# Reading a nanobody interface on an HPt domain protein

The target is an HPt domain-containing protein from Peribacillus, possibly one domain of it: MNLVNMEKYKNSLFGNIKNKLSNWLELDGGQTIPAKEIFRFLHSVKGTAGTLQLCGLTAITEQLLDGIDEDSERVWNRTELRNFLFELIEHTSKVIMHTLLSNDKQGHILAPQAFHEENEG

The starting binder is a nanobody (VHH): QVQLQESGGGLVQPGGSLRLSCAASGRLSIILASSWFRQAPGKEREFVATALWRGGTTFYADSVQGRFTVSRDNAKNTVYLQMNSLKPEDTAVYYCAILLLDNKGNFNLYWGQGTQVTVSS

The two are predicted to dock like this:
């Protein structure tokens, strides 16, 4: 497997994590997420992270899975989920910041000042 | 919906100090990460420092480790870069970048316009 394919799979995994977090944290008011759904997602992320040899993400998901009983009828609200997923959210944020730096170097280095000037009305 | 304003740059002698500020305004939710980057004339933009969500986890480029410190004031929605023992090699335009988790759960990256730091005898 060449380095381009590994990076493609890594980017897809973090894209999926970002999308799931966005959906879960969008919740307003009384919307809740069943423990089983949270468990299944984290278990899937752990498996894929392990295959991709992403040791930090694997460790984070292992720790989080210890905190969820798949058979529980517990449902989680946005605040509880944000607090529970703190390390996953932080790790994802770190990866997003690093990915954006790499993409700037691969595409075109756009100075933020030049970008802002194009967007001024 | 979010605007970043950098300030604190200027001309300083070698060995001097400056503190850069990056003030965020607009629709703010949770600042997940804040980073400083710099770009010297004729060079690619490079990473300087990152602070994650709670400000307790920080990362620095090797070239600034021990001389630069990131911090934040949540009441003012402002991120700081304290730069000590400045060298001519630190001369660059400095940019802040802030990753936000908005009320809809989206991860959004915002860049400031840049502030010039010049270290010269």

The site is mostly helical, taking in target residues from K18 to E26 and from R82 to L101, along with the stretch from D104 to F115. Numbering is sequential along each chain, not by an antibody scheme. Every substitution is in the binder and is compared with the running best, initially the starting design. All structures and binding effects here come from computation, not measurement.

## 1. L52->G

Q: L52, in CDR2, rests against target E90. What happens if L52->G removes its side chain?

A: The substitution is predicted to be tolerated, with no gain, and is not kept. Glycine only grazes target E90 and K94. The binder shifts, and new contacts, including binder T50 and T57 with target K94, may offset those lost by binder W53 and L99.

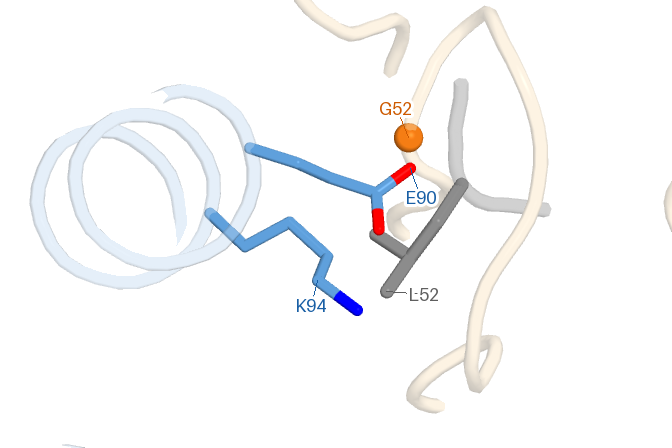
L52->G beside target E90 and K94, with the old side chain gray, the new residue orange and target residues blue. Dashes in these pictures mark polar contacts in a single prediction; some don't hold up in repeat predictions, and the text doesn't count them.

## 2. S35->L

Q: S35, in CDR1, lightly brushes target M97. How does the larger, nonpolar side chain of S35->L fare?

A: The variant is less likely to bind, by the model, so serine stays. No reliable pose emerges. Leucine suits methionine chemically, but there may be too little room here.

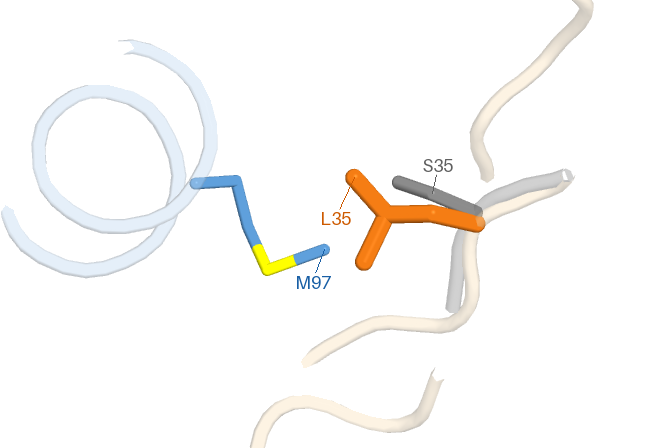
S35->L laid onto the earlier pose, near target M97.

## 3. G105->M

Q: The backbone of G105, in CDR3, hydrogen-bonds to target S22. What does G105->M do?

A: It is predicted to be damaging and is dropped. The model cannot place this variant with confidence. A long, nonpolar side chain may be a poor match for this polar patch of the target.

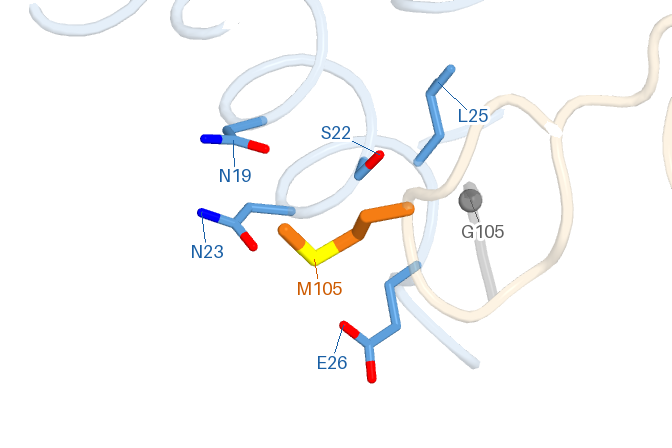
G105->M laid onto the earlier pose, with target N19, S22, N23, L25 and E26.

## 4. W53->R

Q: W53, in CDR2, lies against target R82 and F86. What follows from W53->R?

A: Binding becomes less likely, by the model, and tryptophan stays. The pose is uncertain. Arginine probably cannot replace a broad ring against target F86, and it could bring a like charge near target R82.

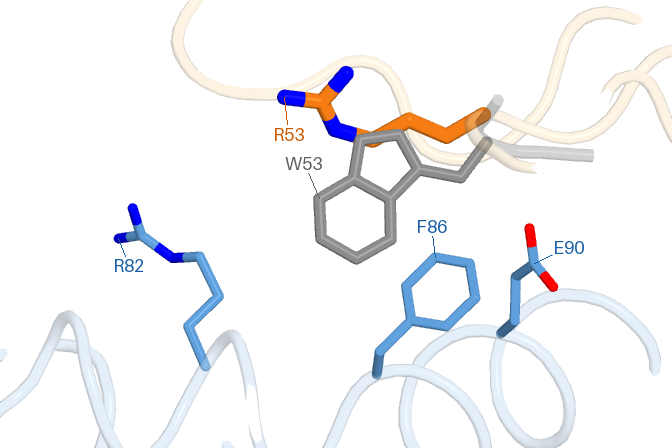
W53->R laid onto the earlier pose, with target R82, F86 and E90.

## 5. T57->S

Q: T57, in CDR2, makes no steady contact with the target. Does removing a methyl group with T57->S matter?

A: The substitution is predicted to be advantageous, and this variant becomes the running best. Serine only skims target E90, but the pose shifts: the backbone of binder R54 now hydrogen-bonds to target E90, and binder N103 meets target L27. The benefit may be indirect, with a smaller residue letting the loop settle differently.

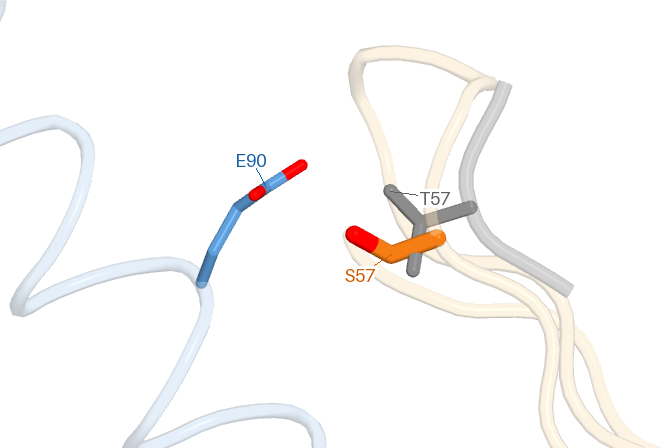
T57->S near target E90.

## 6. R54->F

Q: R54, in CDR2, leans on target F86 while its backbone hydrogen-bonds to target E90. How does the aromatic ring of R54->F fare?

A: It is predicted to be severely damaging and is discarded. With no dependable pose, the reason is a guess: arginine's flexible stem and polar tip may fit where a rigid ring cannot.

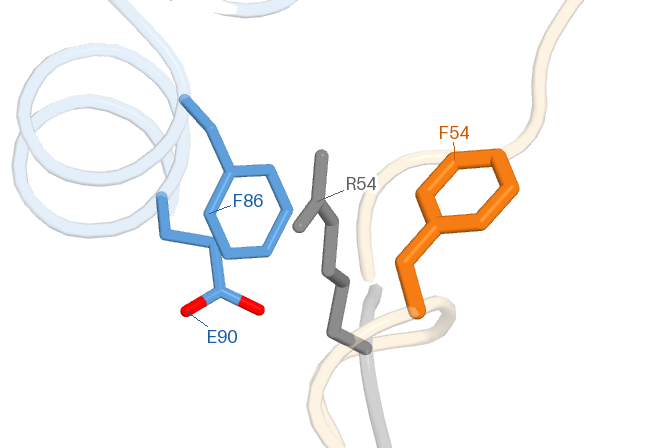
R54->F laid onto the earlier pose, with target F86 and E90.

## 7. L101->V

Q: Binder L101, in CDR3, sits against target L25. What comes of shortening it with L101->V?

A: The variant is far less likely to bind, by the model, and leucine stays. No convincing pose is found. Valine is also nonpolar, but it branches nearer the backbone and may fall short of target L25.

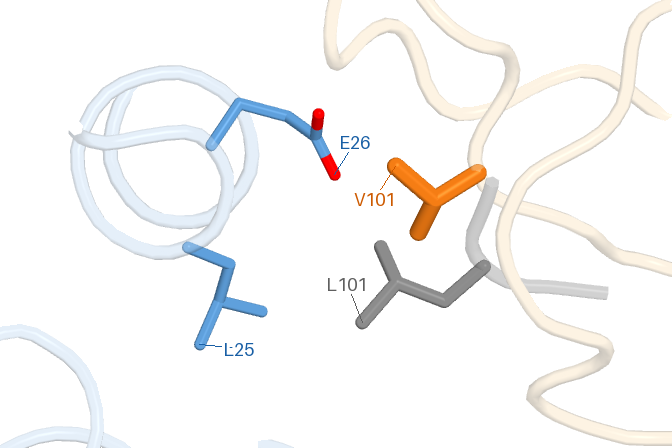
L101->V with target L25 and E26.

## 8. R54->G

Q: R54 still touches target F86 and holds target E90 through its backbone. What if R54->G leaves only that backbone?

A: The change is predicted to be damaging, though less so than phenylalanine, and is set aside. Again the pose is unresolved. Glycine has no side chain to lay on target F86 and may loosen the loop. Together, the two replacements suggest that arginine's particular shape and polarity matter.

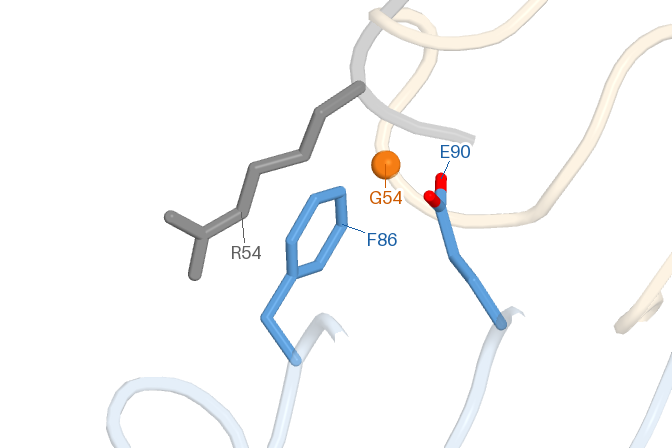
R54->G with target F86 and E90.

## 9. S29->E

Q: S29, in CDR1, has no lasting target contact. What does the negative charge of S29->E bring?

A: The substitution is predicted to be tolerated, leaving the running best unchanged. Glutamate makes no lasting contact either, which probably explains the indifference, although a backbone hydrogen bond from binder W53 to target E90 disappears.

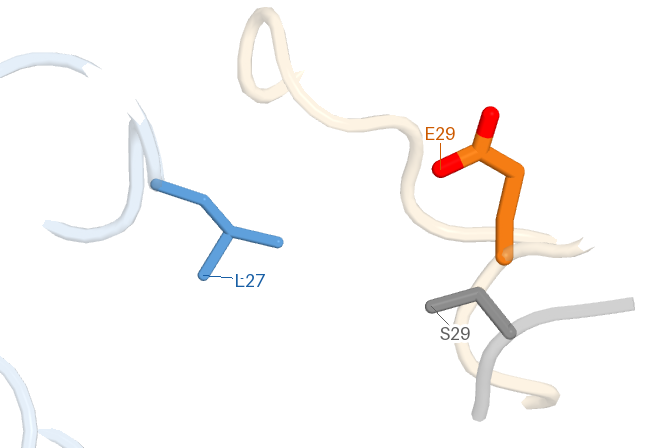
S29->E with target L27.

## 10. F107->R

Q: F107, in CDR3, nestles against target K18, L21 and I96. What is the effect of F107->R?

A: Binding is much less likely, by the model, and arginine is not kept. The model settles on no trustworthy pose. The substitution would put a positive charge against nonpolar target L21 and I96 and beside target K18, a plausible mismatch.

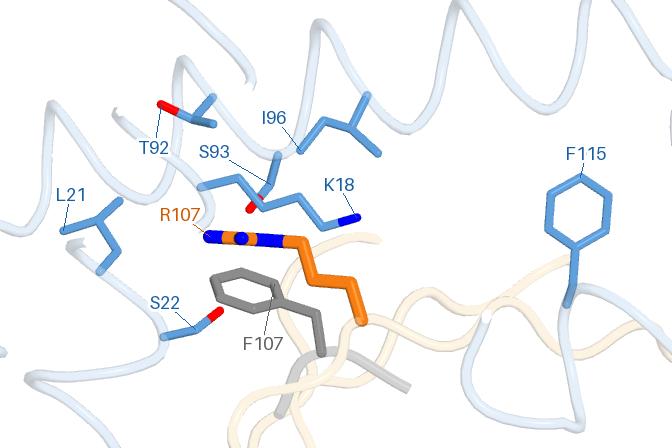
F107->R with target K18, L21, S22, T92, S93, I96 and F115.

## 11. L99->I

Q: L99, in CDR3, presses on target S93, I96 and M97. How does its isomer fare in L99->I?

A: The swap is predicted to be highly damaging, so leucine remains. The variant has no well-defined pose. Because size and hydrophobicity hardly change, shape is the likely cause: branching next to the backbone may spoil a close fit.

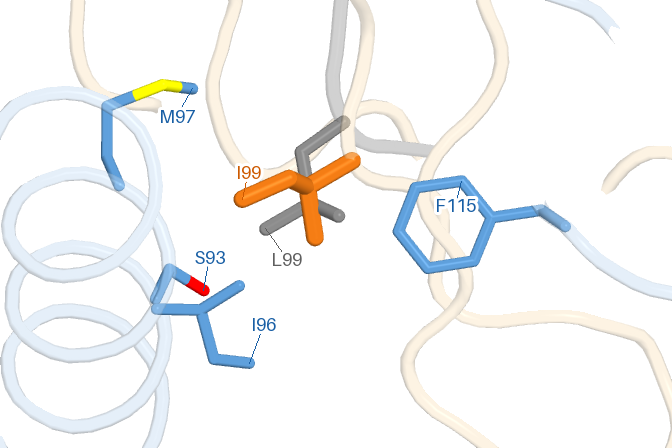
L99->I with target S93, I96, M97 and F115.

## 12. F107->W

Q: F107 lies against target K18, L21 and I96. What happens when F107->W enlarges the ring?

A: The variant is more likely to bind, by the model, and takes over as the running best. Tryptophan keeps those contacts, reaches target T92 and S93, and hydrogen-bonds to target S22. Its wider ring and NH group seem to suit a nonpolar patch with a polar rim. The pose also shifts, bringing binder F37, T50 and W53 onto target I109, F115 and I89 respectively, while some other contacts lapse.

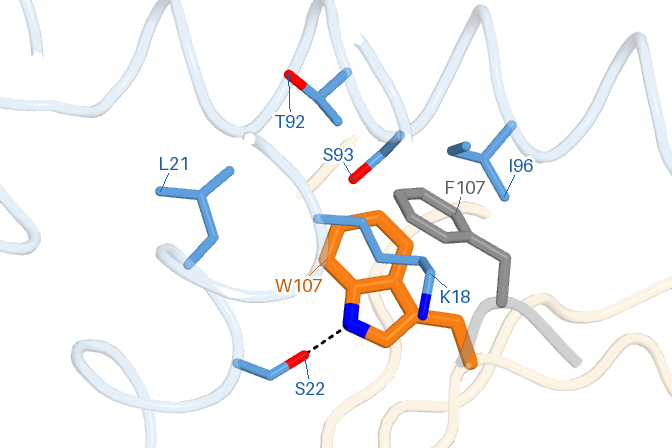
F107->W with target K18, L21, S22, T92, S93 and I96, the old binder laid onto the new pose.

## 13. W53->V

Q: W53 now covers target R82, F86 and I89. What does the compact, nonpolar side chain of W53->V do?

A: It is predicted to be strongly damaging and goes no further. Valine merely grazes target E90, and the binder moves, losing its F37 and T50 contacts with target I109 and F115 while forming others. Since arginine also fares poorly, this position appears to need a large aromatic surface.

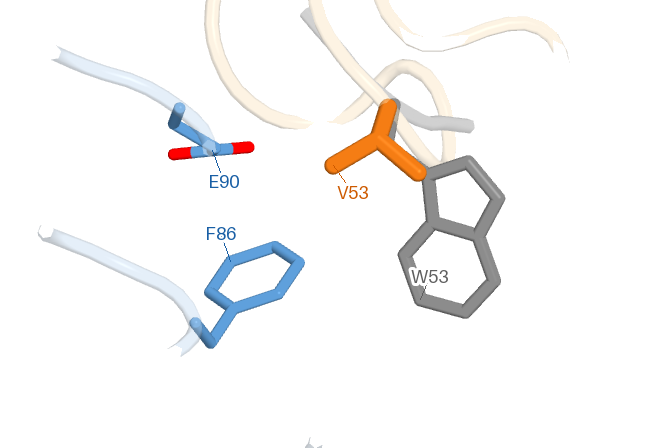
W53->V with target F86 and E90, the old binder laid onto the new pose.

## 14. W107->M

Q: W107 touches target K18, L21, T92, S93 and I96 and hydrogen-bonds to target S22. How does the flexible side chain of W107->M compare?

A: By the model, this variant is far less likely to bind, and tryptophan stays. Methionine retains only target K18. The pose shifts, and binder S57 loses a hydrogen bond it has by now formed with target E90. A slender chain probably cannot fill the space the ring occupies.

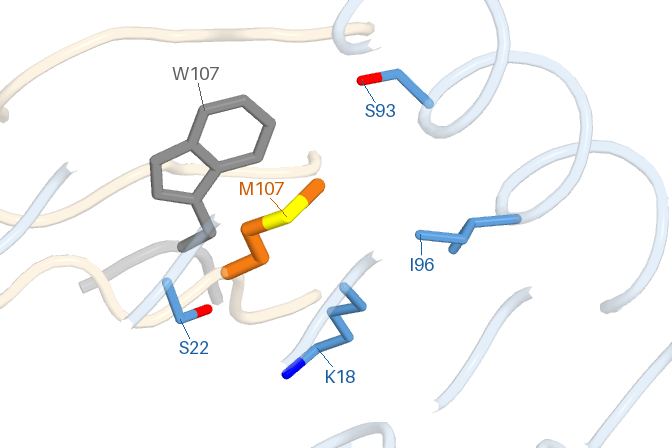
W107->M with target K18, S22, S93 and I96, the old binder laid onto the new pose.

## 15. D102->L

Q: D102, in CDR3, makes only glancing contact with target E26. What results from D102->L?

A: The substitution is predicted to be advantageous and joins the running best. Leucine's contact is just as faint, but the backbone of binder K104 gains a hydrogen bond to target E26, and binder W53 reaches target L25 and E90. Removing a negative charge near target E26 may relieve repulsion and let the loop approach.

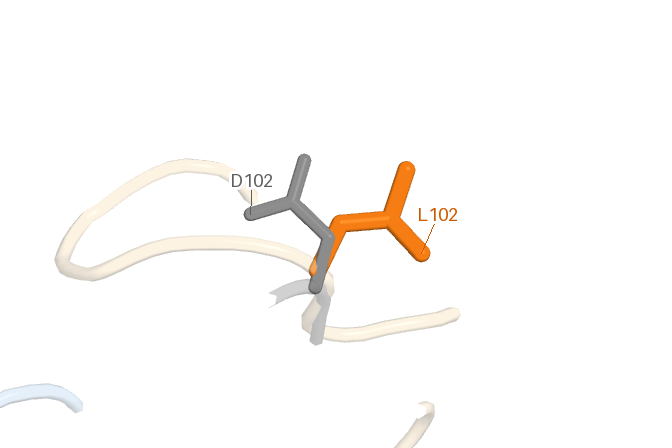
D102->L, with no target residue close enough to be drawn.

## 16. N108->I

Q: N108, in CDR3, just brushes target L100. What does the nonpolar side chain of N108->I change?

A: The variant is about as likely to bind, by the model, and is not adopted. Isoleucine finds no steady contact, and the hydrogen bond between binder K104 and target E26 is lost. This side chain probably contributes little to the interface.

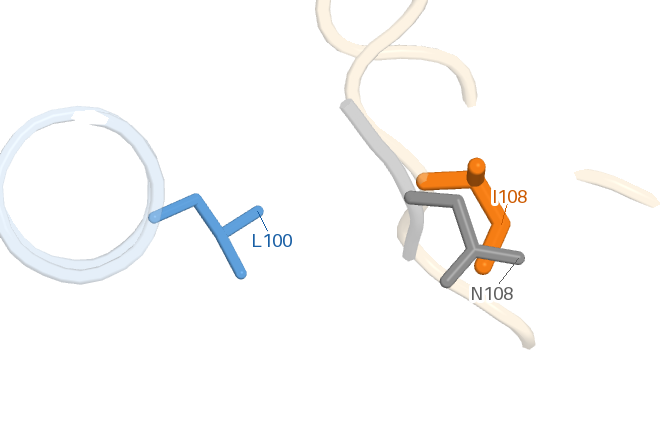
N108->I with target L100.

## 17. W107->F

Q: W107 still spans target K18, L21, T92, S93 and I96, with a hydrogen bond to target S22. With L102 now in the binder, what does W107->F do?

A: The reversion is predicted to be very damaging, and tryptophan is retained. Phenylalanine touches target K18, L21 and S22, and its backbone hydrogen-bonds to K18. However, it loses target T92, S93 and I96 and the hydrogen bond to S22, and the pose shifts. Aromatic character alone seems insufficient without tryptophan's reach and NH group.

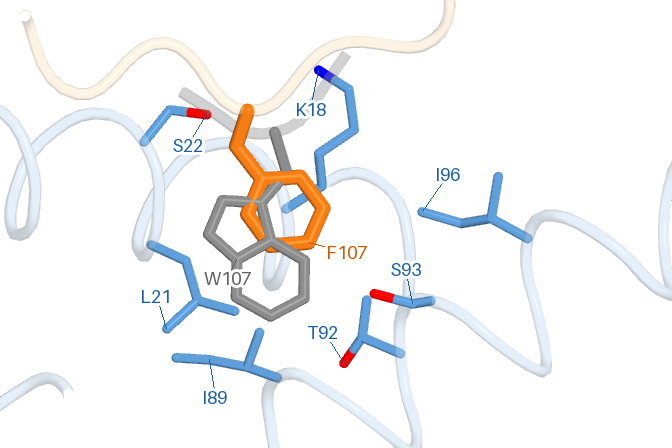
W107->F with target K18, L21, S22, I89, T92, S93 and I96, the old binder laid onto the new pose.

## 18. G105->N

Q: The backbone of G105 now hydrogen-bonds to target K18 and S22. What happens with G105->N?

A: It is predicted to be tolerated, with no advantage, so glycine stays. Asparagine rests on target N19 and hydrogen-bonds to target S22. A modest polar side chain may suit this patch better than methionine, although the two are tested in different backgrounds.

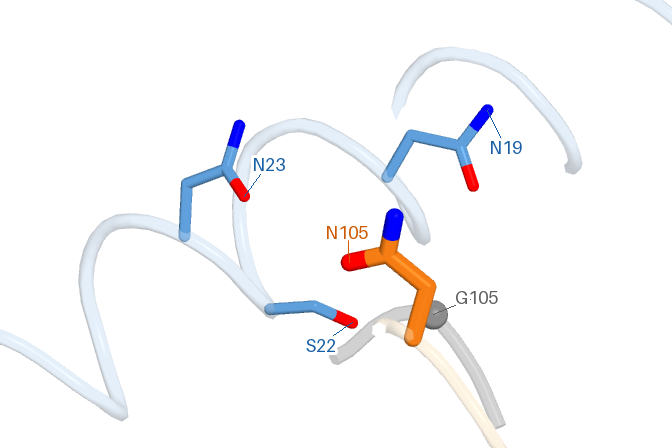
G105->N with target N19, S22 and N23.

## The overall best design

The best design carries T57->S + F107->W + D102->L. It is far more likely to bind than the starting design, by the model, although confidence in its predicted interface is only moderate.

Its sequence is: QVQLQESGGGLVQPGGSLRLSCAASGRLSIILASSWFRQAPGKEREFVATALWRGGSTFYADSVQGRFTVSRDNAKNTVYLQMNSLKPEDTAVYYCAILLLLNKGNWNLYWGQGTQVTVSS

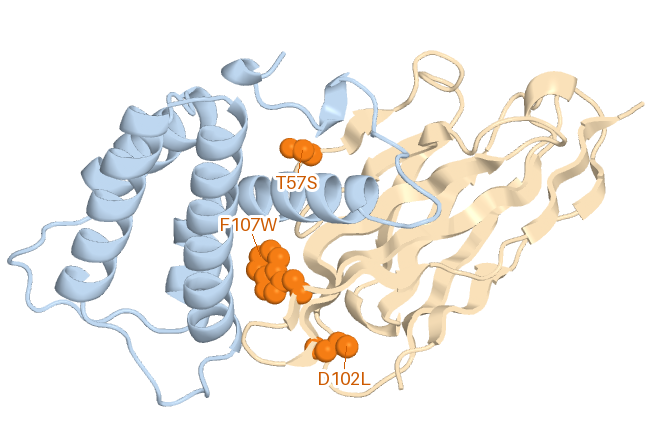
The whole final complex, with the target pale blue, the binder pale orange and the side chains that differ from the start as orange spheres.

## What this target wants from a binder

In CDR3, the predictions favor tryptophan at binder position 107, covering target L21 and I96 and hydrogen-bonding to target S22. They favor leucine at binder 99, against target S93, I96 and M97, and at binder 101, against target L25. Near target E26, leucine is preferred to aspartate at binder 102, while binder 105 accepts glycine or asparagine.

In CDR2, they favor W53 over target L25, F86 and I89, R54 against target F86 with a hydrogen bond to target N83, and a small S57 hydrogen-bonding to target E90. Binder F37, R45, F47, L109 and W111 contact the target from M97 to P112, but their preferences are untested.

The predictions argue against arginine or smaller side chains at binder 53 and 107, branching beside the backbone at 99 and 101, phenylalanine or glycine at 54, leucine at 35 and methionine at 105.